# Reading a Charged Strand Face: An Antibody Against a Cupin

What should an antibody offer a surface where acids, bases and greasy side chains sit almost shoulder to shoulder? That is the problem posed by this site on a cupin from Burkholderiales, a member of a family named for its barrel of strands. The site is mostly strand, with loops at its edge. Glutamates call for hydrogen bonds or positive charge, lysines and an arginine call for negative charge, and between them lie aliphatic and aromatic patches that favor nonpolar contact.

Everything here, structures and outcomes alike, comes from a structure prediction model rather than from measurement, and real binding may differ.

The target sequence: MDIEAFKRKLIADGYLEIVEKTIEPNHVIDLHSHPYDVRALVLAGSATIACSGEAPRVYQAGDILEVEAGREHTEHYGPDGYSFLVGRRHRG

The starting antibody, heavy-chain and light-chain variable domains: VH: EVQLVESGGGLVKPGGSLKLSCAASGFTFSRYLLSWVRQSPEKRLEWVAEVTALLGLTYYPDTLTGRFTISRDNAKNTLYLEMTSLRSEDTAMYYCASEKNGYEYWGQGTLVTVSA VL: DIVMTQSPSSLAVSVGEKVTMSCRSSQSLLDDFDGYLELAWFQQKPGQSPKMLIYWASKRASGVPDRFTGSGSGTDFTLTISSVQAEDLAVYYCKQDLLGTTFGGGTKLEIK

Computed backbone of the complex, before any changes:
Amino acid sequence: MDIEAFKRKLIADGYLEIVEKTIEPNHVIDLHSHPYDVRALVLAGSATIACSGEAPRVYQAGDILEVEAGREHTEHYGPDGYSFLVGRRHRG
Amino acid sequence: EVQLVESGGGLVKPGGSLKLSCAASGFTFSRYLLSWVRQSPEKRLEWVAEVTALLGLTYYPDTLTGRFTISRDNAKNTLYLEMTSLRSEDTAMYYCASEKNGYEYWGQGTLVTVSA
Amino acid sequence: DIVMTQSPSSLAVSVGEKVTMSCRSSQSLLDDFDGYLELAWFQQKPGQSPKMLIYWASKRASGVPDRFTGSGSGTDFTLTISSVQAEDLAVYYCKQDLLGTTFGGGTKLEIK
């Protein structure tokens, strides 16, 4: 995936808050939600994300993660940590 | 063993420009977020710029309004801060810092004095 | 901007005493995205650059003695030194990284 193309598409789709995030190895986030839509490109590592009502999915480098505002989910990060480019789209 | 050594500080007149450097060693430079933080004569600490590790994204506080430019040269293990339109309130000790997974290392600083 | 307020501005204690100091933020420092509390504590001894003591509100940086403990959540954070030593003479700063970066005004610790 061309990183600049991904960033341009984030901006075009309204994901204007763009940040680079890194997560420590084996980090666990219990059921939670956030008030913004997320679209993220995985840069390194792996994570298992389980949205409420859905089976868990594993995300690895090159995968795109999307979680809408208010959607409850859990996150389990792998032994190599996790890095991603995150676009956040604020509603209202 | 981690070392961050700032240089390029000095006395400059208002309206002038200055470019600071930070030479780094003892860690894999390209994998760290890098930043500049300044400390005023009154000992207040203020973040002035950062550049991310993987994608080189840059961020600045609104108060500095395009006067400062951070850049990194991963081939030379060097971080830069280009400062323009300098004002007396920019007088401070300028520190270089590196961060990975929350943990930060700081250099010893380089003094910038802006005075007529 | 997130405002960081530290108290007290200064205090003096004897070696062996327990010290607590406060850092308050104008809004929660929990990053809803990754679950980290974006609060750190720094120690600046006379004539030296700041050195990180605590990150993610409660995690001790490498080499930092057990007597330093960070705690708190939301908007209220505390640095505790369980038994102050002479070498703890310093100014202590808190810092947030949730929205940009801002520092508190510092707490000066003096040893009597």
């Amino acid at each position: 995936m061309d990183i600049e193309a991904f960033k341009r598409k984030l901006i075009a789709d309204g994901y204007l808050e763009i940040v680079e995030k890194t997560i420590e190895p084996n980090h666990v986030i219990d059921l939670h939600s956030h008030p913004y839509d997320v679209r993220a490109l995985v840069l390194a590592g792996s994570a298992t994300i389980a949205c409420s009502g859905e089976a868990p999915r594993v995300y690895q480098a090159g995968d795109i993660l999307e979680v809408e505002a208010g959607r409850e989910h859990t996150e389990h990060y792998g032994p190599d940590g996790y890095s991603f480019l995150v676009g956040r789209r604020h509603r209202g | 063993e981690v070392q961050l050594v700032e240089s390029g500080g000095g006395l400059v007149k208002p309206g002038g420009s200055l470019k600071l450097s930070c030479a780094a060693s003892g860690f894999t430079f390209s994998r760290y977020l890098l930043s500049w933080v300044r400390q005023s004569p009154e000992k207040r600490l203020e973040w002035v710029a950062e550049v991310t590790a993987l994608l080189g994204l840059t961020y600045y506080p609104d108060t500095l309004t395009g006067r400062f430019t951070i850049s990194r040269d991963n081939a030379k293990n060097t971080l830069y801060l280009e400062m323009t339109s300098l004002r007396s309130e920019d007088t401070a000790m300028y520190y270089c810092a590196s961060e990975k997974n929350g943990y930060e290392y700081w250099g010893q600083g380089t003094l910038v004095t802006v005075s007529a | 901007d997130i405002v960081m307020t530290q108290s007290p501005s200064s205090l003096a204690v004897s070696v062996g005493e327990k010290v607590t100091m406060s850092c308050r933020s104008s809004q929660s420092l929990l990053d809803d995205f990754d679950g980290y509390l974006e609060l750190a504590w720094f120690q600046q001894k006379p004539g030296q650059s700041p050195k990180m003591l605590i990150y993610w509100a409660s995690k001790r940086a490498s080499g930092v003695p057990d007597r330093f403990t960070g705690s708190g959540s939301g908007t209220d954070f505390t640095l505790t030194i369980s038994s102050v030593q002479a070498e703890d003479l310093a100014v202590y700063y808190c810092k947030q990284d949730l929205l940009g970066t801002t520092f508190g005004g510092g707490t000066k610790l003096e040893i009597k």

Residues are numbered sequentially along each chain, not by an antibody scheme. Each design below is compared with the reference, meaning the best design so far. Try to answer each question before reading on.

## Heavy-chain A53->P

Heavy-chain A53 sits in CDR-H2, close to the target's E20. What happens if this small residue becomes proline, in the mutation A53->P?

Predicted affinity is higher, and P53 joins the reference. Yet the contacts hardly explain it: alanine touches E20 only lightly, and so does proline. Proline is the more rigid residue, so a steadier loop is a possible reason, but the contacts do not show one.

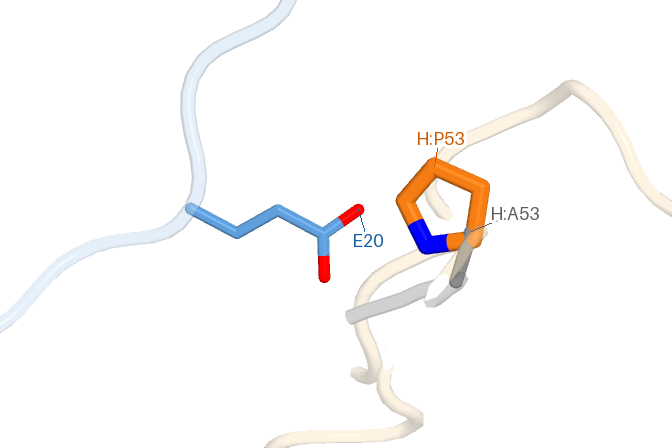
Close-up of heavy-chain A53->P beside target E20, with the old side chain gray, the new one orange and the target residue blue. In every panel, a dashed line is a polar contact in that particular model; the text counts only contacts that most of the models share.

## Light-chain D31->P and D32->E

Two neighboring acids in CDR-L1 change together: D31->P removes a charge, while D32->E keeps one on a longer side chain. Can the loop absorb both?

Predicted affinity is much lower, so the reference keeps both aspartates. There, light-chain D31 forms salt bridges with target K21 and R88, and D32 packs against H34. The new design is not placed with confidence, so its contacts cannot be read. Losing the charge that faces two basic residues probably hurts, though the pair does not separate the two mutations.

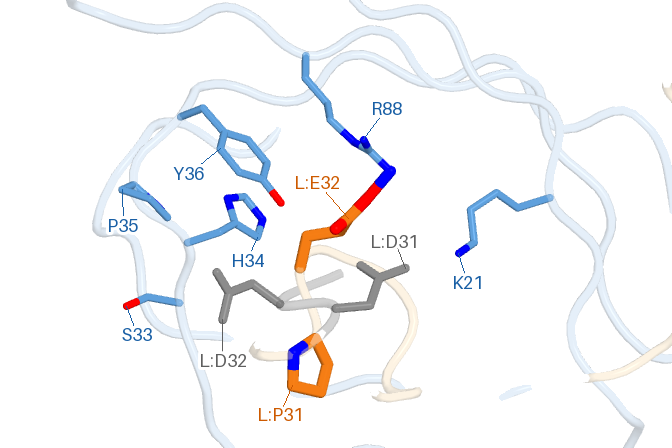
Close-up of light-chain D31->P and D32->E, with target K21, H34, Y36 and R88 among the residues drawn.

## Heavy-chain L54->Y and L57->N

Back in CDR-H2, L54->Y brings in a large aromatic ring and L57->N swaps a greasy side chain for a polar one. Would this stretch accept them?

The answer is a much lower predicted affinity, and both leucines stay. In the reference, heavy-chain L54 packs on target E20 and L43 while its backbone hydrogen-bonds to E20; L57 only grazes K7, E20 and L85. No reliable placement emerges for the double mutant. Tyrosine's bulk may be hard to fit where leucine sat, but the share of each mutation is unknown.

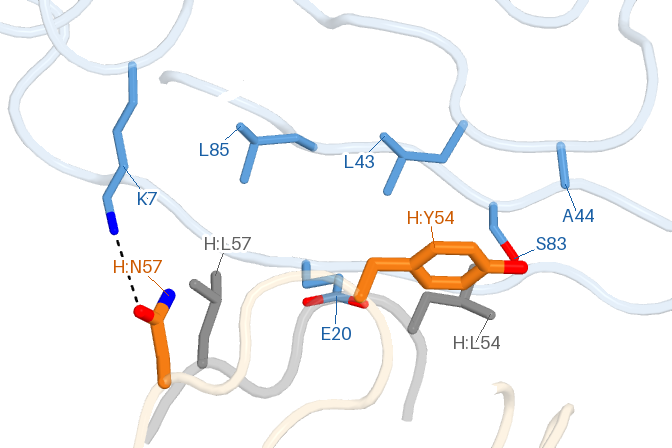
Close-up of heavy-chain L54->Y and L57->N, with target K7, E20, L43 and L85 among the residues drawn.

## Heavy-chain G56->S and light-chain D31->K

This design pairs a small change in CDR-H2, G56->S, with a reversal of charge in CDR-L1, D31->K. What does a lysine do at light-chain position 31?

Predicted affinity drops far below that of the reference, which is therefore unchanged. Heavy-chain G56 merely brushes target E20, whereas light-chain D31 holds salt bridges to K21 and R88. The modelled pose of the variant is too uncertain to interpret. Placing a positive charge near two others likely causes repulsion, although G56->S was not tested separately.

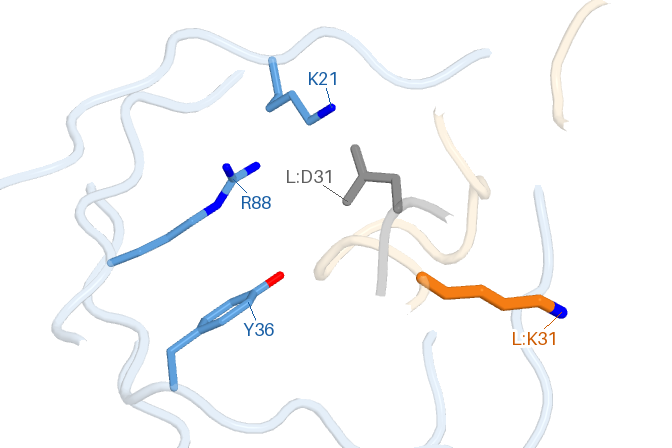
Close-up of light-chain D31->K near target K21, Y36 and R88.

## Light-chain F33->D

Light-chain F33 lies in CDR-L1 against a mixed patch: target K21, V38, F84 and V86. Should F33->D, which gives up an aromatic ring for a small acid, help or harm?

Predicted affinity is higher, and D33 enters the reference. Phenylalanine packs on all four of those residues, and its backbone hydrogen-bonds to Y36. Aspartate gives up the contacts with V38, F84 and V86, but packs on K21 and Y36, hydrogen-bonds to Y36 and gains a salt bridge with R88. The new charge pairing plausibly outweighs the lost nonpolar contact.

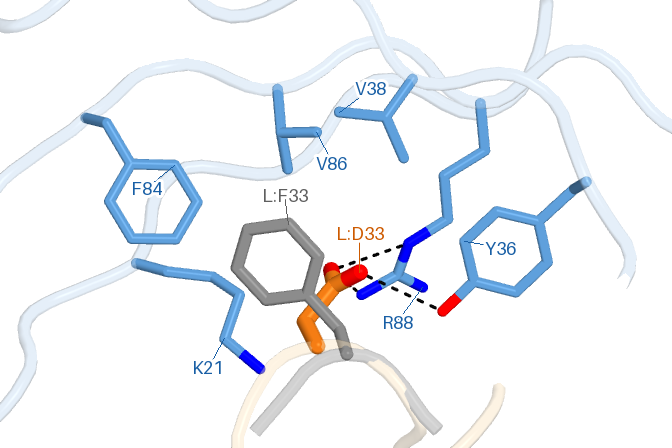
Close-up of light-chain F33->D, with target K21, Y36, F84 and R88 among the residues drawn.

## Light-chain D34->S and Y36->H

Next along CDR-L1, D34->S removes an acid that pairs with target K21, and Y36->H exchanges one ring for another beside E24. Is the lost charge affordable?

It appears so: predicted affinity is higher, and S34 and H36 are carried forward together. D34 had a salt bridge with K21 and packing on I23; S34 keeps only the backbone hydrogen bond to H27. Y36 hydrogen-bonded to E24 and packed on H27, while H36 keeps the bond to E24 and packs on E24 instead. Meanwhile light-chain D33 picks up a salt bridge with K21, which may compensate for D34, and heavy-chain L54 loses its packing on E20. The gain belongs to the pair.

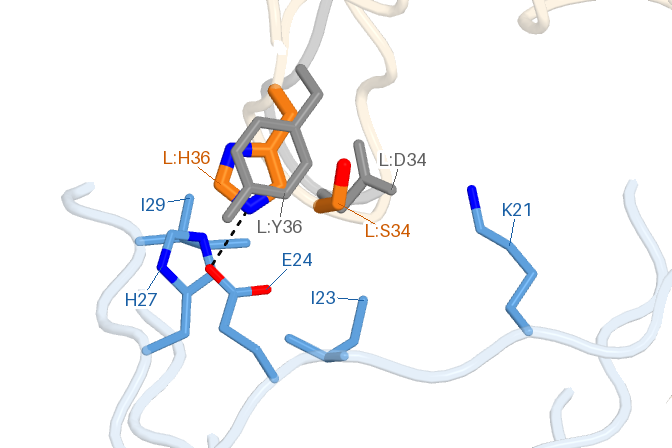
Close-up of light-chain D34->S and Y36->H around target K21, I23, E24 and H27.

## Heavy-chain L57->D and N101->Y

Position 57 is tried again, now as L57->D, alongside N101->Y in CDR-H3. What might an acid and an aromatic ring find here?

With both in place, predicted affinity is higher, and the reference takes them up. L57 made only glancing contacts; D57 forms a salt bridge with target K7. N101 packed on E24 alone, while Y101 spreads over T22, I23, E24 and P25. Heavy-chain P53 now packs on E20, and light-chain D32 hydrogen-bonds to Y36. An added charge pair and a broader aromatic contact are both likely contributors, but they were not tested apart.

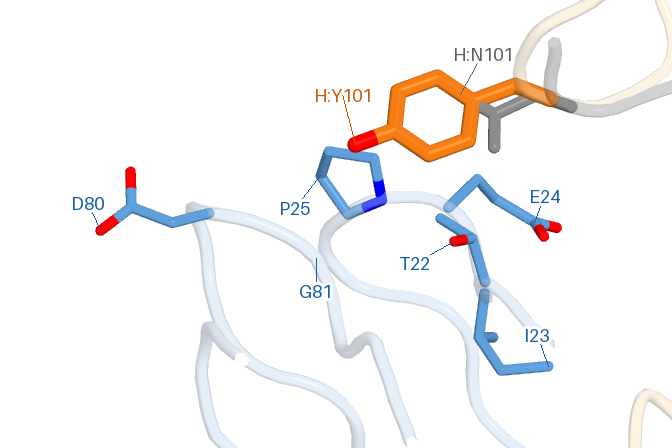
Close-up of heavy-chain N101->Y, with target T22, I23, E24 and P25 among the residues drawn.

## Light-chain D33->E

Does the length of the acid at light-chain position 33 matter? D33->E keeps the charge and extends the side chain.

Predicted affinity is about the same, so D33 stays in the reference. Both acids make salt bridges with target K21 and R88. E33 adds a hydrogen bond to Y36 and packing on Y36, V86 and R88, and heavy-chain Y59 gains a hydrogen bond to the backbone of I18. Against that, light-chain D31 loses its salt bridge with R88 and D32 its hydrogen bond to Y36. These gains and losses may simply offset one another.

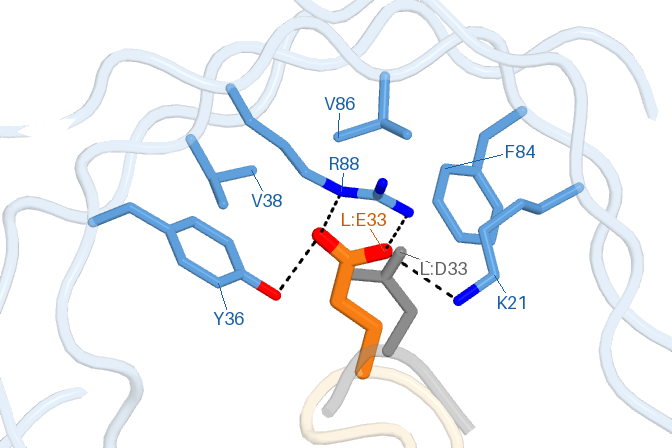
Close-up of light-chain D33->E, with target K21, Y36, V86 and R88 among the residues drawn.

## Heavy-chain R31->F and P53->N

Heavy-chain R31, in CDR-H1, has no steady contact with the target; P53 packs on E20. What follows from R31->F together with P53->N?

A much lower predicted affinity follows, and neither mutation is kept. F31 finds no steady contact either, while N53 only skims E20 and T22. The weaker packing at position 53 may contribute, but it looks small beside so large a drop, and the pair leaves the cause open.

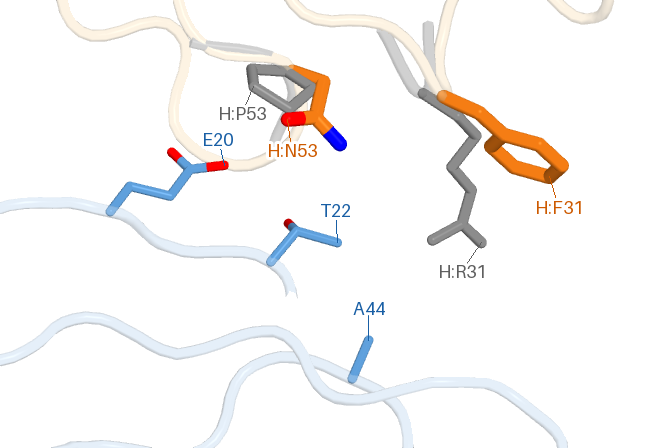
Close-up of heavy-chain R31->F and P53->N near target E20, T22 and A44.

## Light-chain H36->N

Light-chain H36 hydrogen-bonds to target E24 and packs on it. Asparagine can also hydrogen-bond, so is H36->N a fair substitute?

Here predicted affinity is much lower, and histidine remains. The model offers no dependable pose for N36, so it is unclear which contacts survive. Asparagine is smaller and has no ring, unlike both the histidine and the earlier tyrosine, which may be why it fares poorly.

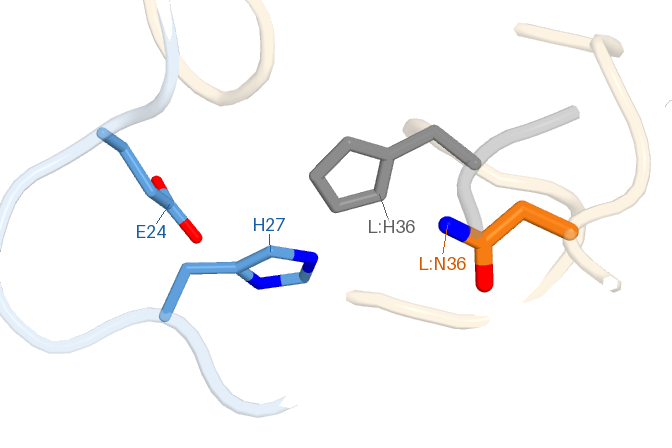
Close-up of light-chain H36->N beside target E24 and H27.

## Light-chain D31->Q

Can a neutral, polar side chain stand in for the acid at light-chain position 31? D31->Q tests this alone.

Predicted affinity is lower, and D31 is retained. Its salt bridges with target K21 and R88 give way to a single hydrogen bond from Q31 to R88. Nearby, D33 loses its packing and salt bridge with K21 while gaining packing on F84. The likely reason is lost negative charge beside two basic residues.

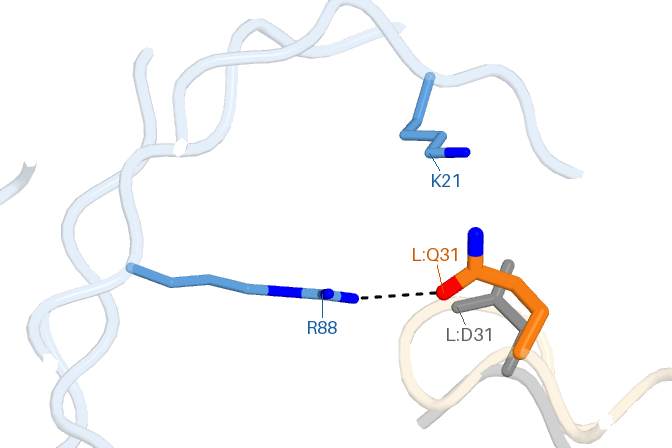
Close-up of light-chain D31->Q facing target K21 and R88.

## Light-chain D33->E and G35->Q

D33->E returns, this time with G35->Q, which gives a bare position in CDR-L1 a long polar side chain. Does the company change the result?

It does: predicted affinity is higher, and E33 and Q35 both join the reference. G35 barely met target I29, whereas Q35 packs on I29 and H32. E33 keeps the salt bridges with K21 and R88 and adds a hydrogen bond to Y36 and packing on it, while D31 again loses R88 and D32 loses its bond to Y36. Since D33->E alone made little difference, Q35's added contact is a plausible source of the gain, though the two may also cooperate.

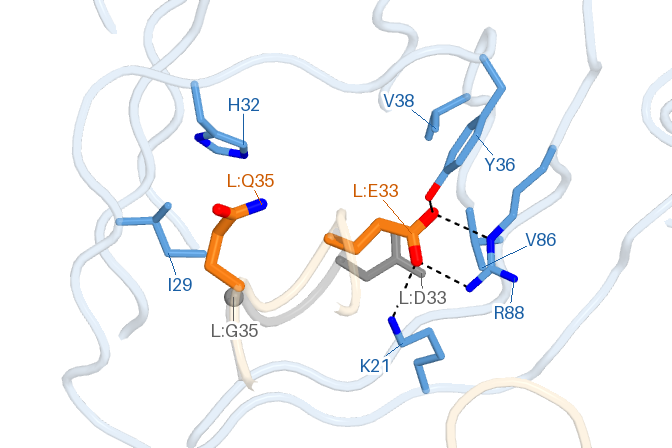
Close-up of light-chain D33->E and G35->Q, with target K21, I29, H32, Y36 and R88 among the residues drawn.

## Heavy-chain T52->N and Y59->I

In CDR-H2, T52->N trades one polar residue for another, and Y59->I removes a ring and its hydroxyl. How much do these two positions matter?

Enough that predicted affinity is lower; T52 and Y59 stay. T52 hydrogen-bonds to target E20 and packs on it, but N52 only packs. Y59 lightly touches I18 and V19, and I59 reaches nothing steadily. On the light chain, E33 loses its salt bridge with K21 and packing on Y36 but gains packing on F84, and D32 regains a hydrogen bond to Y36. The lost polar contact with E20 may contribute, without being isolated.

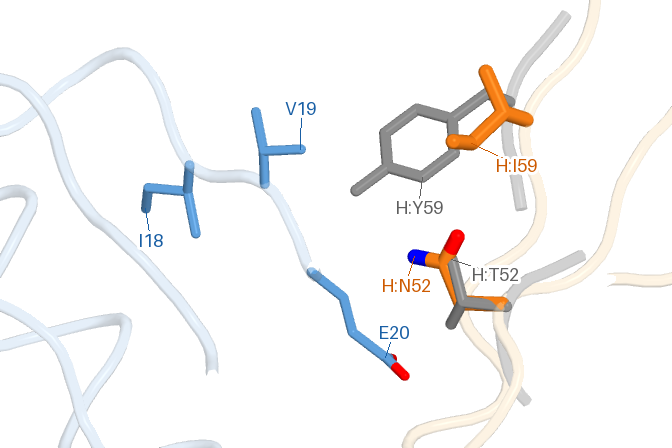
Close-up of heavy-chain T52->N and Y59->I near target I18, V19 and E20.

## Heavy-chain P53->R

Target E20 is acidic, and heavy-chain P53 packs on it. Would P53->R, bringing a positive charge, improve the match?

On the contrary, predicted affinity is much lower, and proline stays. The contacts do not explain this: R53 makes a backbone hydrogen bond to E20 and another hydrogen bond to S83, which look like gains. Arginine's size and flexibility may carry a cost that a list of contacts does not reveal.

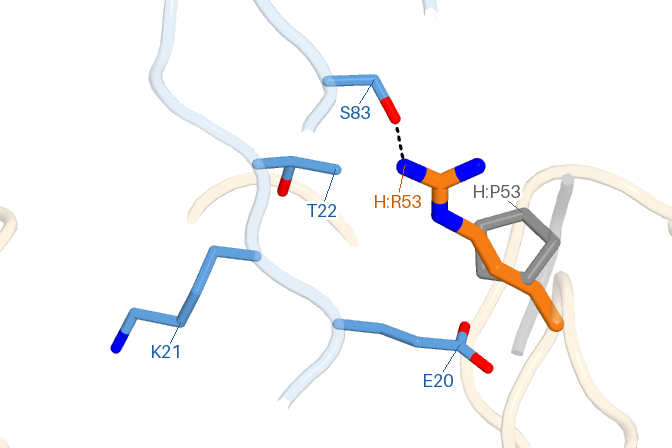
Close-up of heavy-chain P53->R near target E20, K21, T22 and S83.

## Heavy-chain L54->A and L55->N with light-chain Q35->Y

Three mutations arrive at once: L54->A and L55->N in CDR-H2, and Q35->Y in CDR-L1. Can the interface do without its two neighboring leucines?

Predicted affinity is much lower, so the reference is untouched. In it, L54 packs on target L43, L55 packs on I3, E20, L43 and L85, and both backbones hydrogen-bond to E20; light-chain Q35 packs on I29 and H32. The triple mutant has no trustworthy pose. Trimming one leucine and making the other polar probably costs nonpolar contact, but Q35->Y may share the blame.

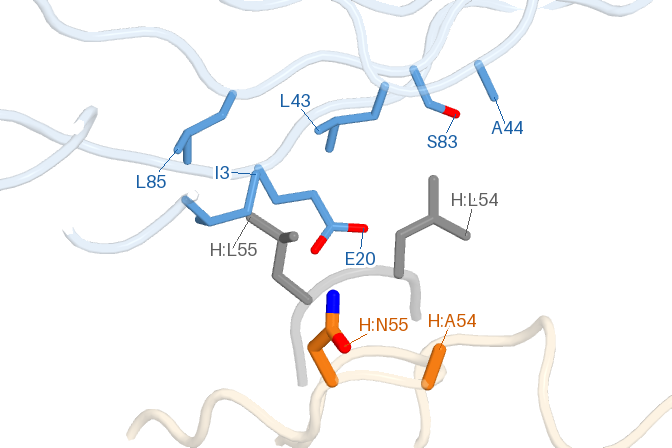
Close-up of heavy-chain L54->A and L55->N, laid onto the earlier design's pose, with target I3, E20, L43 and L85 among the residues drawn.

## Heavy-chain L54->I and G56->N with light-chain D32->Y

Another trio: L54->I keeps an aliphatic side chain, G56->N adds a polar one, and light-chain D32->Y replaces an acid with a ring. What does this gentler change at position 54 bring?

Predicted affinity is higher, and all three mutations are accepted. I54 preserves the packing on target L43 and the backbone hydrogen bond to E20; N56, like glycine, only brushes E20. D32 packed on H34 and Y36, and Y32 extends that to P35, while light-chain E33 gains packing on F84. The wider aromatic contact is a likely contributor, though the trio was not taken apart.

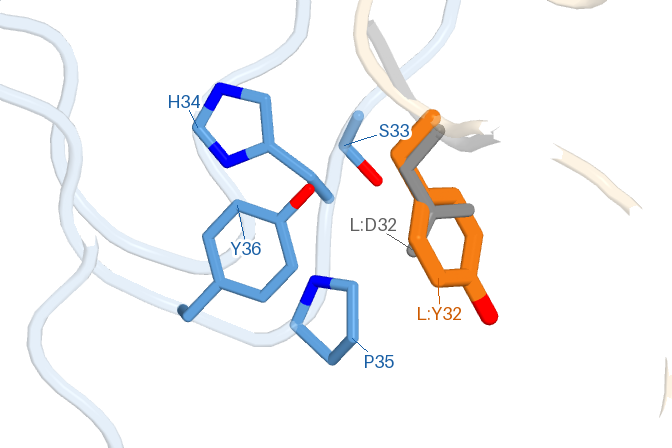
Close-up of light-chain D32->Y against target H34, P35 and Y36, with S33 also drawn.

## The best design

This last design is the best overall, with a predicted affinity much higher than that of the starting antibody, and its interface is modelled with confidence.

The final sequence, heavy-chain and light-chain variable domains: VH: EVQLVESGGGLVKPGGSLKLSCAASGFTFSRYLLSWVRQSPEKRLEWVAEVTPILNDTYYPDTLTGRFTISRDNAKNTLYLEMTSLRSEDTAMYYCASEKYGYEYWGQGTLVTVSA VL: DIVMTQSPSSLAVSVGEKVTMSCRSSQSLLDYESQHLELAWFQQKPGQSPKMLIYWASKRASGVPDRFTGSGSGTDFTLTISSVQAEDLAVYYCKQDLLGTTFGGGTKLEIK

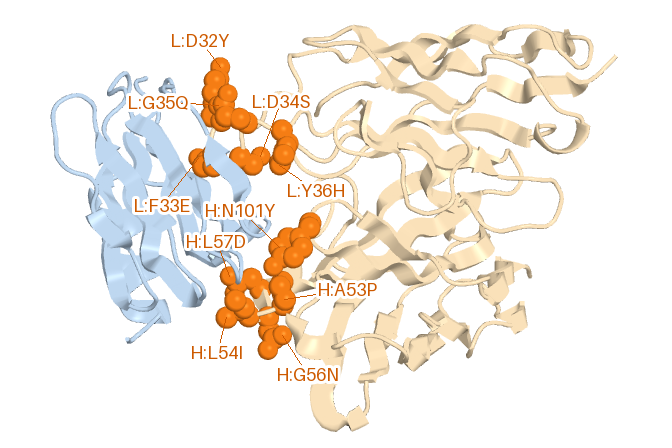
The whole final complex, with the target pale blue, the binder pale orange and the side chains that differ from the start shown as orange spheres.

## What this target wants from a binder

The predictions favor acids on the light chain facing target K21 and R88. At position 31, aspartate is preferred: glutamine alone lowers predicted affinity, and designs with proline or lysine there fall much further. At position 33 either acid serves. Position 34 can be serine once position 33 carries a charge, at least alongside H36. Position 36 seems to want a ring near E24, and asparagine is best avoided. Q35 and Y32 appear useful for reaching I29, H32 and the H34 to Y36 loop, but each arrived in company.

On the heavy chain, CDR-H2 needs aliphatic side chains at 54 and 55, over L43 and its nonpolar neighbors. Leucine and isoleucine both serve at 54; designs with tyrosine or alanine there do poorly, always with other changes present. Proline suits position 53, and arginine is to be avoided even though E20 is acidic. T52 and Y59 look worth keeping as a pair. D57 facing K7 and Y101 over T22 to P25 are favored together, their separate shares unknown.

The broader lesson is to match charge where the target's bases cluster, keep nonpolar contact where it is greasy, and distrust any swap that merely looks complementary.